# Questions about a nanobody's interface with a SET domain

The target is a bacterial SET domain-containing protein-lysine N-methyltransferase. The site is mostly loops, with a few strand residues, and includes a run of three glutamates. The binder is a nanobody of 116 residues.

Target sequence: MQRESDSYLTPKAESRRKPNGQMGIFAREPIARDEIVAVWGGEILTRAELEQLPERYQQYTMQVEEDFFLGGLGEDATNYFNHSCDPNVGLEGQMVLRALRNIAPEEEICFDYATCDGSAYDEFECHCGAPSCRKRVTGNDWRIPELWEKYRGYFLPYLQRRIDRLKP

Starting binder sequence: QLQLVESGGGLVQAGGSLRLSCTASGSRLIMGWFRQGPGKEREFVAVIRLSDGELYYVDSVKGRFTISRDNAKNTLYLQMNSLKSEDTAVYYCAALDEDTTYYAYWGKGTRVTVSS

A model of the two together, with the target as the first chain:
């Protein structure tokens, strides 16, 4: 099998350039609830190695442990999943994006970065447009109690361990 | 405010045809058709893909339904032929734009009933 990347993206989705110039991942055809949309692969970086990446590549990494990140200098369609405060996919386990609901063609496919990011390496003003939009995405969003039930089963293990230590 | 208004629903016998219309008050919209049958979740039916104008349909309606759009009138159509009882549903027009990349705008729906 020949593959252009170390990651899997469902053939039902594709990357597209948005009118604002950012890339995003969009559904080409209906994706059913519980379908696997992506399975991430790639390089594991320490925090120090992340800081040495060219700035534009740092935003295409995701935190997977207290001091470890998934990503690198390679370009890969699965790098373009954007944040939404009202997502249609969730991070299951360590590397799987799974549909939280039926996704119609032409929808952008997004997950909530609060479920993986636990430090301040990728913070920004959020323009996702959701009624529940937090307005700013931070490395502390995992602390928000309302998200713990909303994303039950979809926080990365290291964040779930942090959350479990905060719960009585 | 963006408004979507559907029309053209009604009662039809199996094998018959109906044409639905949806008029939008906004511009630069990706518009599609959805439906919700009795006791079922709302499902996607058809869309015209903005990037290339390609037509996409859910498998259950391929070959029977045709989506089209009149950009001058900002109106989306759904021609439904060879209707079956399982096509009975409330049909909704829905839209997204460049700022909302999910179907945030919905009409009130138009009822289609297919009798045997």
């Amino acid at each position: 099998m020949q593959r252009e990347s170390d990651s899997y993206l469902t053939p039902k989705a594709e990357s597209r350039r948005k009118p604002n110039g950012q890339m995003g991942i969009f559904a080409r055809e209906p994706i059913a609830r519980d379908e696997i949309v992506a399975v991430w692969g790639g390089e594991i970086l320490t925090r120090a190695e992340l800081e040495q990446l060219p700035e534009r590549y740092q935003q295409y990494t995701m935190q997977v442990e207290e001091d470890f990140f998934l990503g690198g200098l390679g370009e890969d369609a699965t790098n373009y999943f954007n944040h939404s405060c009202d997502p249609n996919v969730g991070l299951e386990g360590q590397m799987v994006l799974r549909a939280l609901r039926n996704i119609a063609p032409e929808e952008e496919i997004c997950f909530d970065y609060a479920t993986c990011d636990g430090s301040a390496y990728d913070e920004f003003e959020c323009h996702c447009g959701a009624p529940s939009c937090r307005k700013r995405v931070t490395g502390n969003d995992w602390r928000i109690p309302e998200l713990w039930e909303k994303y039950r089963g979809y926080f990365l293990p290291y964040l779930q361990r942090r959350i479990d230590r905060l719960k009585p | 405010q963006l408004q979507l208004v559907e029309s053209g629903g009604g009662l039809v016998q199996a094998g018959g045809s109906l044409r639905l219309s949806c008029t939008a008050s906004g511009s630069r919209l990706i518009m599609g058709w959805f439906r919700q049958g009795p006791g079922k979740e709302r499902e996607f039916v058809a869309v015209i893909r903005l990037s290339d104008g390609e037509l996409y349909y859910v498998d259950s309606v391929k070959g029977r339904f045709t989506i089209s759009r009149d950009n001058a009138k900002n109106t989306l159509y759904l021609q439904m032929n060879s209707l079956k009882s399982e096509d009975t549903a409330v049909y909704y027009c829905a839209a997204l734009d460049e700022d909302t990349t999910y179907y945030a705008y919905w009409g009130k729906g138009t009822r289609v009933t297919v009798s045997s």

Nothing here has been tested in a laboratory: structures and binding effects alike are computed. Numbering runs sequentially along each chain and follows no antibody scheme. Each round edits the running best, and only a variant that ranks higher replaces it.

## Around the target's glutamate run

Q: How does I30->T alter the way the binder recognises the target?

A: Predicted recognition worsens. Binder I30 rests against target E106, and with the smaller, polar threonine the complex cannot be modelled confidently, so there are no new contacts to inspect.

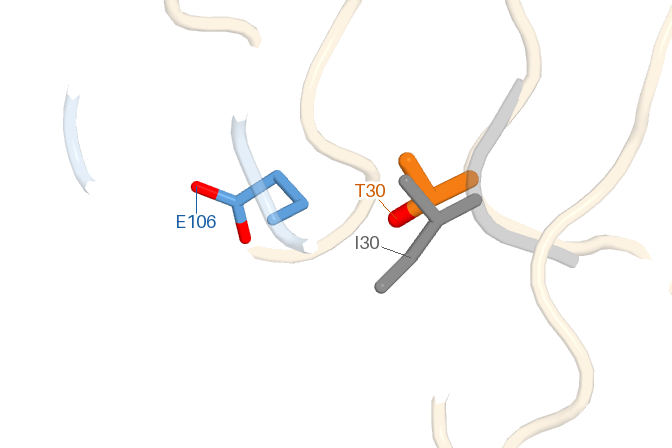
I30->T beside target E106, with the old side chain gray, the new one orange and target residues blue. Here and below, any dashes link polar atoms that lie close in one sampled model; the text counts only contacts that most of the models share.

Q: Is Y103->H good or bad for binding?

A: Bad, by prediction. Binder Y103 lies against target A104 and E107 and hydrogen-bonds to the backbone of target P105. The histidine variant has no reliable placement; perhaps its shorter ring cannot do both jobs.

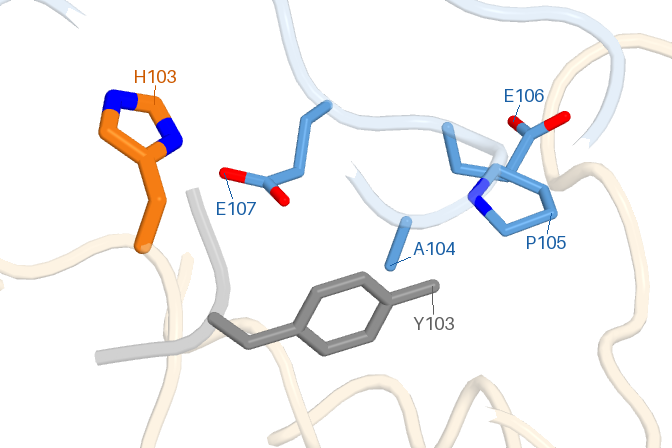
Y103->H overlaid on the earlier pose, with target A104 to E107.

Q: Is the effect of Y102->R on affinity positive, negative or null?

A: The computed effect is positive, and the edit carries forward. Binder Y102 only grazes target E107 and the C128 to P131 loop. Arginine forms a salt bridge with target D86 and leans on target A130, so a loose contact becomes a charge pair, the likely source of the gain.

Elsewhere, binder R49 gains a salt bridge with target E106 and no longer crowds target R28. Binder T100 meets target C128, while binder E98 leaves target P19.

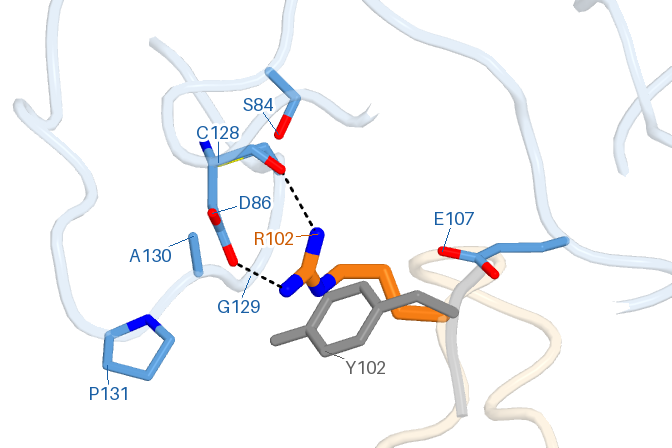
Y102->R with target D86, E107 and C128 to P131.

Q: Does the Y103->W variant bind more tightly or more loosely than the running best?

A: Far more loosely, the prediction says. No dependable pose emerges. Tryptophan is still aromatic, but it is bulkier and lacks the tyrosine hydroxyl, which may suit the spot beside target P105 poorly.

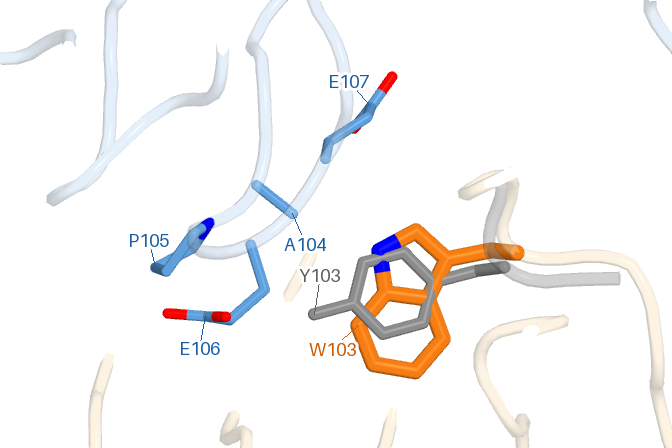
Y103->W with target A104 to E107.

Q: Does R102->M tend to improve or spoil binding?

A: It is expected to spoil it. Methionine only brushes target D86 and C128, giving up the salt bridge and the contact with target A130. A long, flexible side chain seems insufficient without the charge.

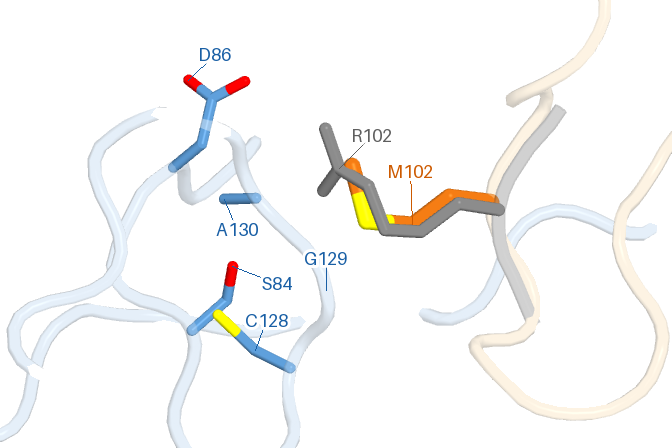
R102->M with target D86 and C128 to A130.

## Target E106 and the binder's surrounding surface

Q: Is the I30->H version a better binder than the running best?

A: No, it is predicted to be much poorer. Histidine keeps no lasting contact with the target. Binder R49 also loses its salt bridge to target E106 and sits near target R28 instead of R16, so the ring may disturb its neighbours.

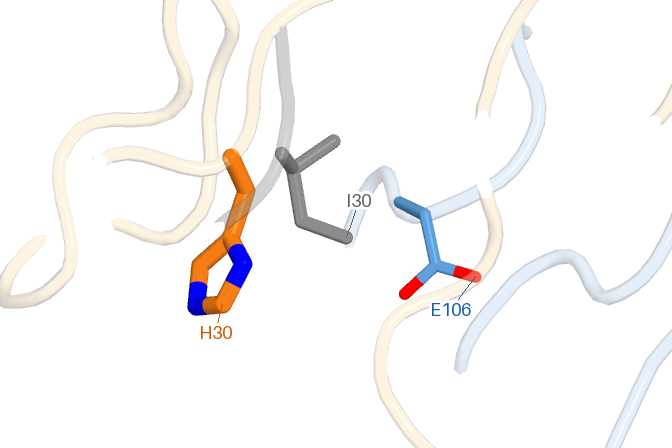
I30->H beside target E106.

Q: What does Y103->Q do to recognition?

A: Modelled recognition worsens greatly, and the binder's placement becomes uncertain. Glutamine can form hydrogen bonds, but presumably cannot reproduce the fit of tyrosine against target A104 and E107.

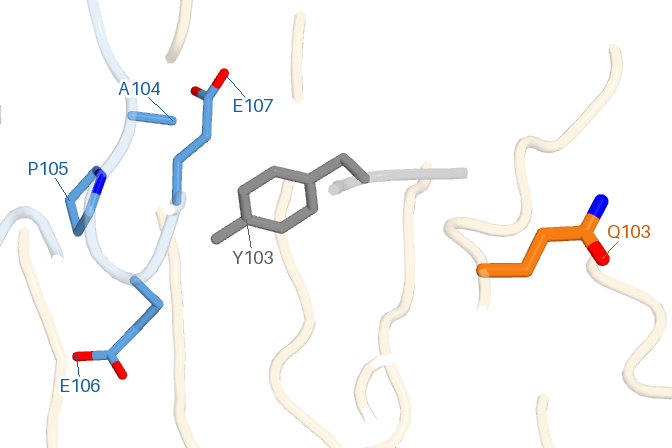
Y103->Q overlaid on the earlier pose, with target A104 to E107.

Q: Good or bad for binding: R28->D on the binder?

A: Bad, as computed. Neither side chain holds a steady contact with the target, so the contacts do not explain the cost of this charge reversal.

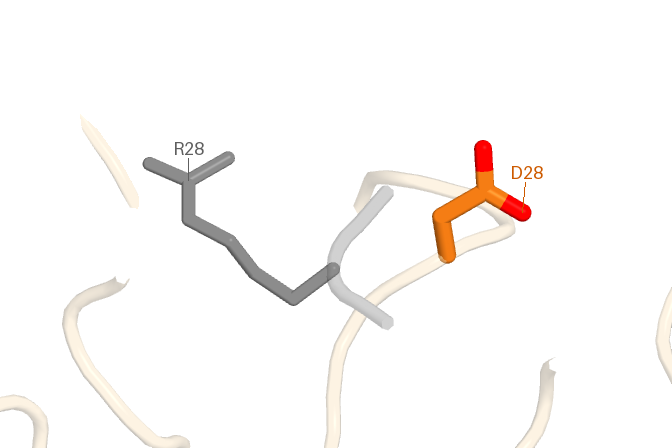
Binder R28->D, with no target residue close enough to draw.

Q: Does R49->H raise affinity, lower it or leave it alone?

A: It lowers predicted affinity. Histidine still lies against target E106 and removes the like-charge pairing with target R16, but a hydrogen bond replaces the salt bridge. The attraction to the glutamate is apparently worth more than the nearby repulsion costs.

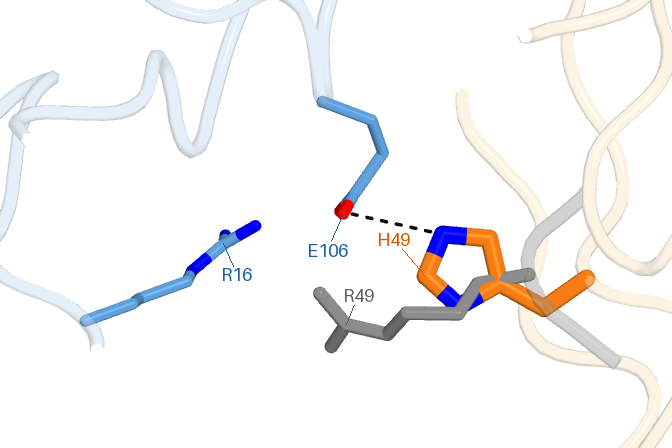
R49->H with target R16 and E106.

## Along the binder's CDR3 loop

Q: With D99->Y and T101->G together, is binding tighter or looser?

A: It is predicted to be tighter, and both edits carry forward. Binder D99 has no regular partner, whereas tyrosine rests on target P19. Glycine gives up threonine's packing on target F26 and E108 and one hydrogen bond to E108, yet keeps the bond between the two backbones. This round alone cannot say which edit helps.

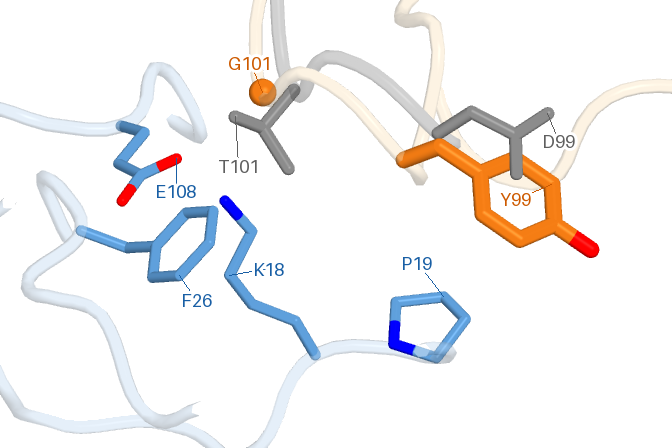
D99->Y and T101->G with target K18, P19, F26 and E108.

Q: Do E98->F and Y103->R improve binding or spoil it?

A: They spoil computed binding badly. In the running best, binder E98 touches target P19 and binder Y103 holds the loop around target P105; the variant has no trustworthy pose. Earlier rounds cast suspicion on losing the tyrosine, but the two edits are not separated.

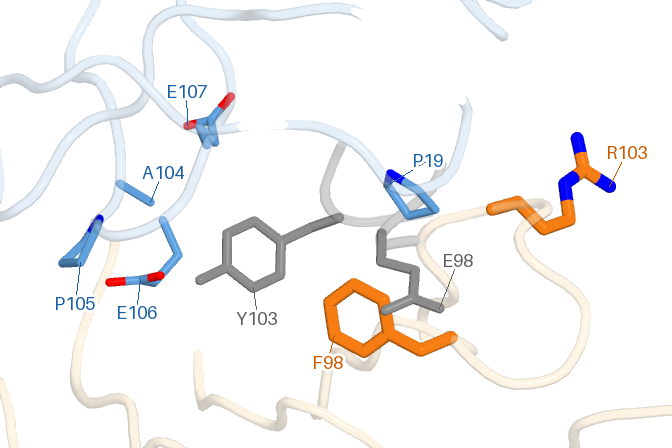
E98->F and Y103->R overlaid on the earlier pose, with target P19 and A104 to E107.

Q: Do T100->Q and G101->H make a better binder?

A: No, a poorer one by prediction. Binder position 100 trades target C128 for G129. Histidine keeps the backbone bond and adds packing on target K18, F26 and E108. However, binder R49 stops packing against target E106, and binder R102 leaves target A130, though it also escapes the like charge of target R101. New contacts may come at the expense of existing ones.

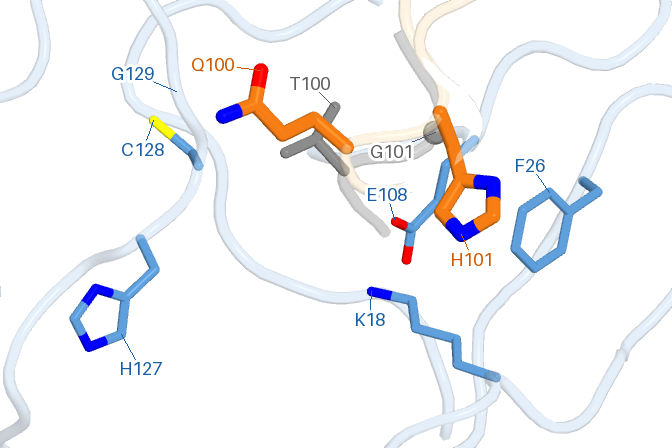
T100->Q and G101->H with target K18, F26, E108 and H127 to G129.

Q: How does Y99->D change recognition?

A: Predicted recognition is about the same, so Y99 stays. Aspartate exchanges the contact with target P19 for a backbone hydrogen bond to target K18. Since undoing this half of the earlier pair matters so little, T101->G probably supplies most of that gain.

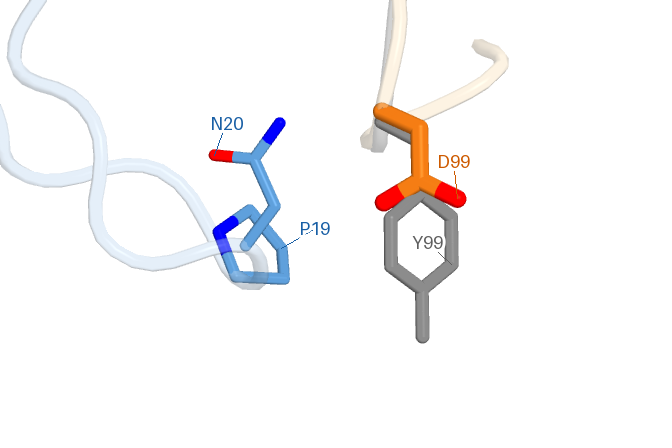
Y99->D with target P19 and N20.

## The centre and rim of the site

Q: Is I30->N good or bad for binding?

A: Neither, as modelled, and I30 stays. Asparagine only skims target E106, and binder Y56 loses its hydrogen bond to that glutamate. Other contacts may compensate: binder V47 meets target P105, binder Y56 meets target P30, and binder R49 bonds to the backbone of target R28.

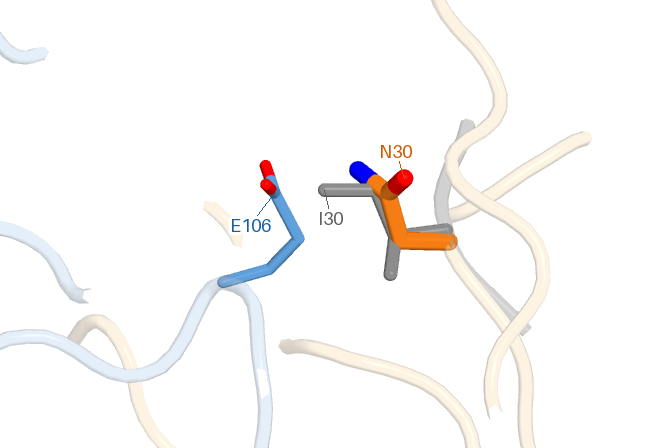
I30->N beside target E106.

Q: Is the joint effect of T100->F and Y103->W positive, negative or null?

A: Strongly negative for predicted affinity. Phenylalanine spreads over target H127 to G129, and here tryptophan keeps the same partners as tyrosine. Binder Y56 loses its bond to target E106, binder Y99 leaves target P19, and binder R102 moves clear of target R101. These shifts hardly explain so large a drop, though Y103->W also fares very poorly alone.

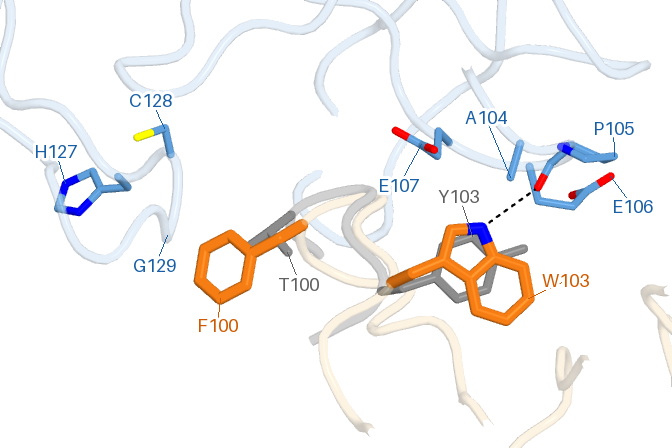
T100->F and Y103->W with target A104 to E107 and H127 to G129.

Q: Do R49->H and R102->W tighten or loosen the binder's hold?

A: They are expected to loosen it greatly. The variant cannot be placed with confidence. The edits remove the arginines that pair with target E106 and D86, a plausible cause, although tryptophan's bulk could also contribute.

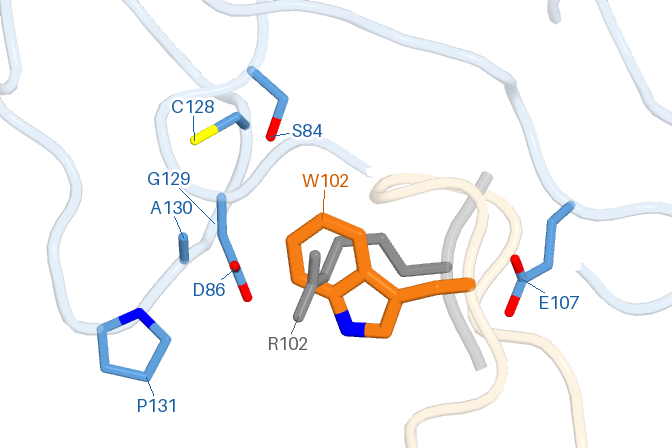
R102->W with target D86, E107 and C128 to P131.

Q: Is the E54->K version a better binder than the running best?

A: Yes, by prediction, and the edit is kept. Binder E54 has no steady partner, and lysine only grazes target R28, itself positive. Binder Y99 gains a backbone hydrogen bond to target K18. The direct contacts explain little; a more positive binder may suit the site's acidic residues at longer range.

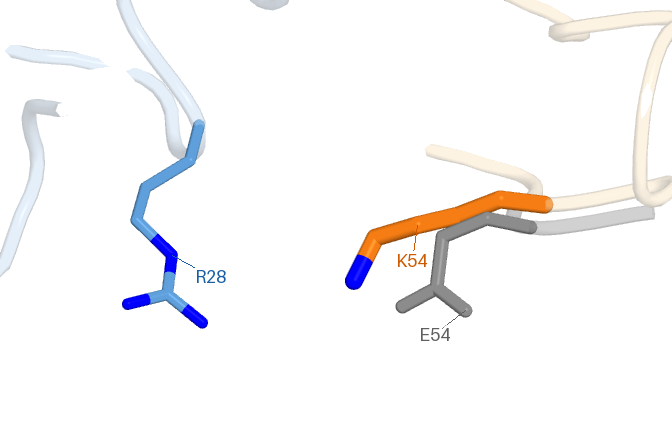
E54->K beside target R28.

## The whole interface

The overall best carries E54->K, D99->Y, T101->G and Y102->R. It ranks far above the start in predicted binding, and its interface is modelled with confidence.

Its sequence: QLQLVESGGGLVQAGGSLRLSCTASGSRLIMGWFRQGPGKEREFVAVIRLSDGKLYYVDSVKGRFTISRDNAKNTLYLQMNSLKSEDTAVYYCAALDEYTGRYAYWGKGTRVTVSS

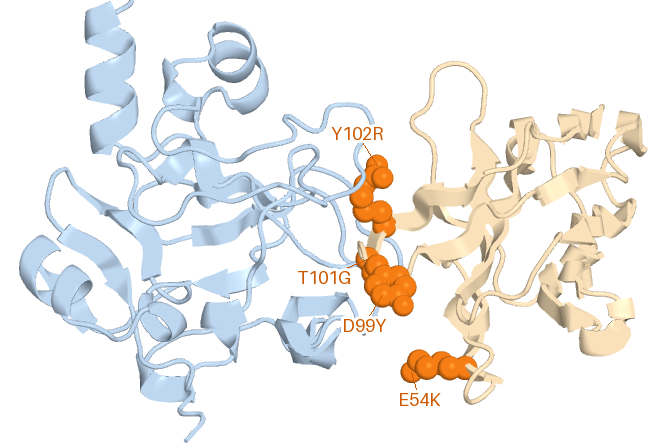
The final complex, target pale blue and binder pale orange, with side chains that differ from the start as orange spheres.

What does this target want? The predictions favor a binder that surrounds its A104 to E108 loop. Binder F34 and F44 cover target A104, while binder I30, R49, Y56 and L96 gather around target E106; of these, only positions 30 and 49 are varied here. Binder position 103 prefers tyrosine, whose ring packs and whose hydroxyl can donate a hydrogen bond. Positions 49 and 102 prefer arginine, facing target E106 and D86. Binder E41 adds an unvaried salt bridge to target R33.

At binder position 101 the backbone makes the bond, and glycine suffices. Position 99 accepts tyrosine or aspartate, and position 54 prefers lysine to glutamate. Position 30 accepts isoleucine or asparagine but disfavors threonine and histidine, so polarity alone is no guide. The predictions argue against replacing binder Y103, removing either bridging arginine, putting aspartate at binder position 28, or adding bulk at positions 100 and 101 merely to touch more of the target, though that bulk appears only in paired edits.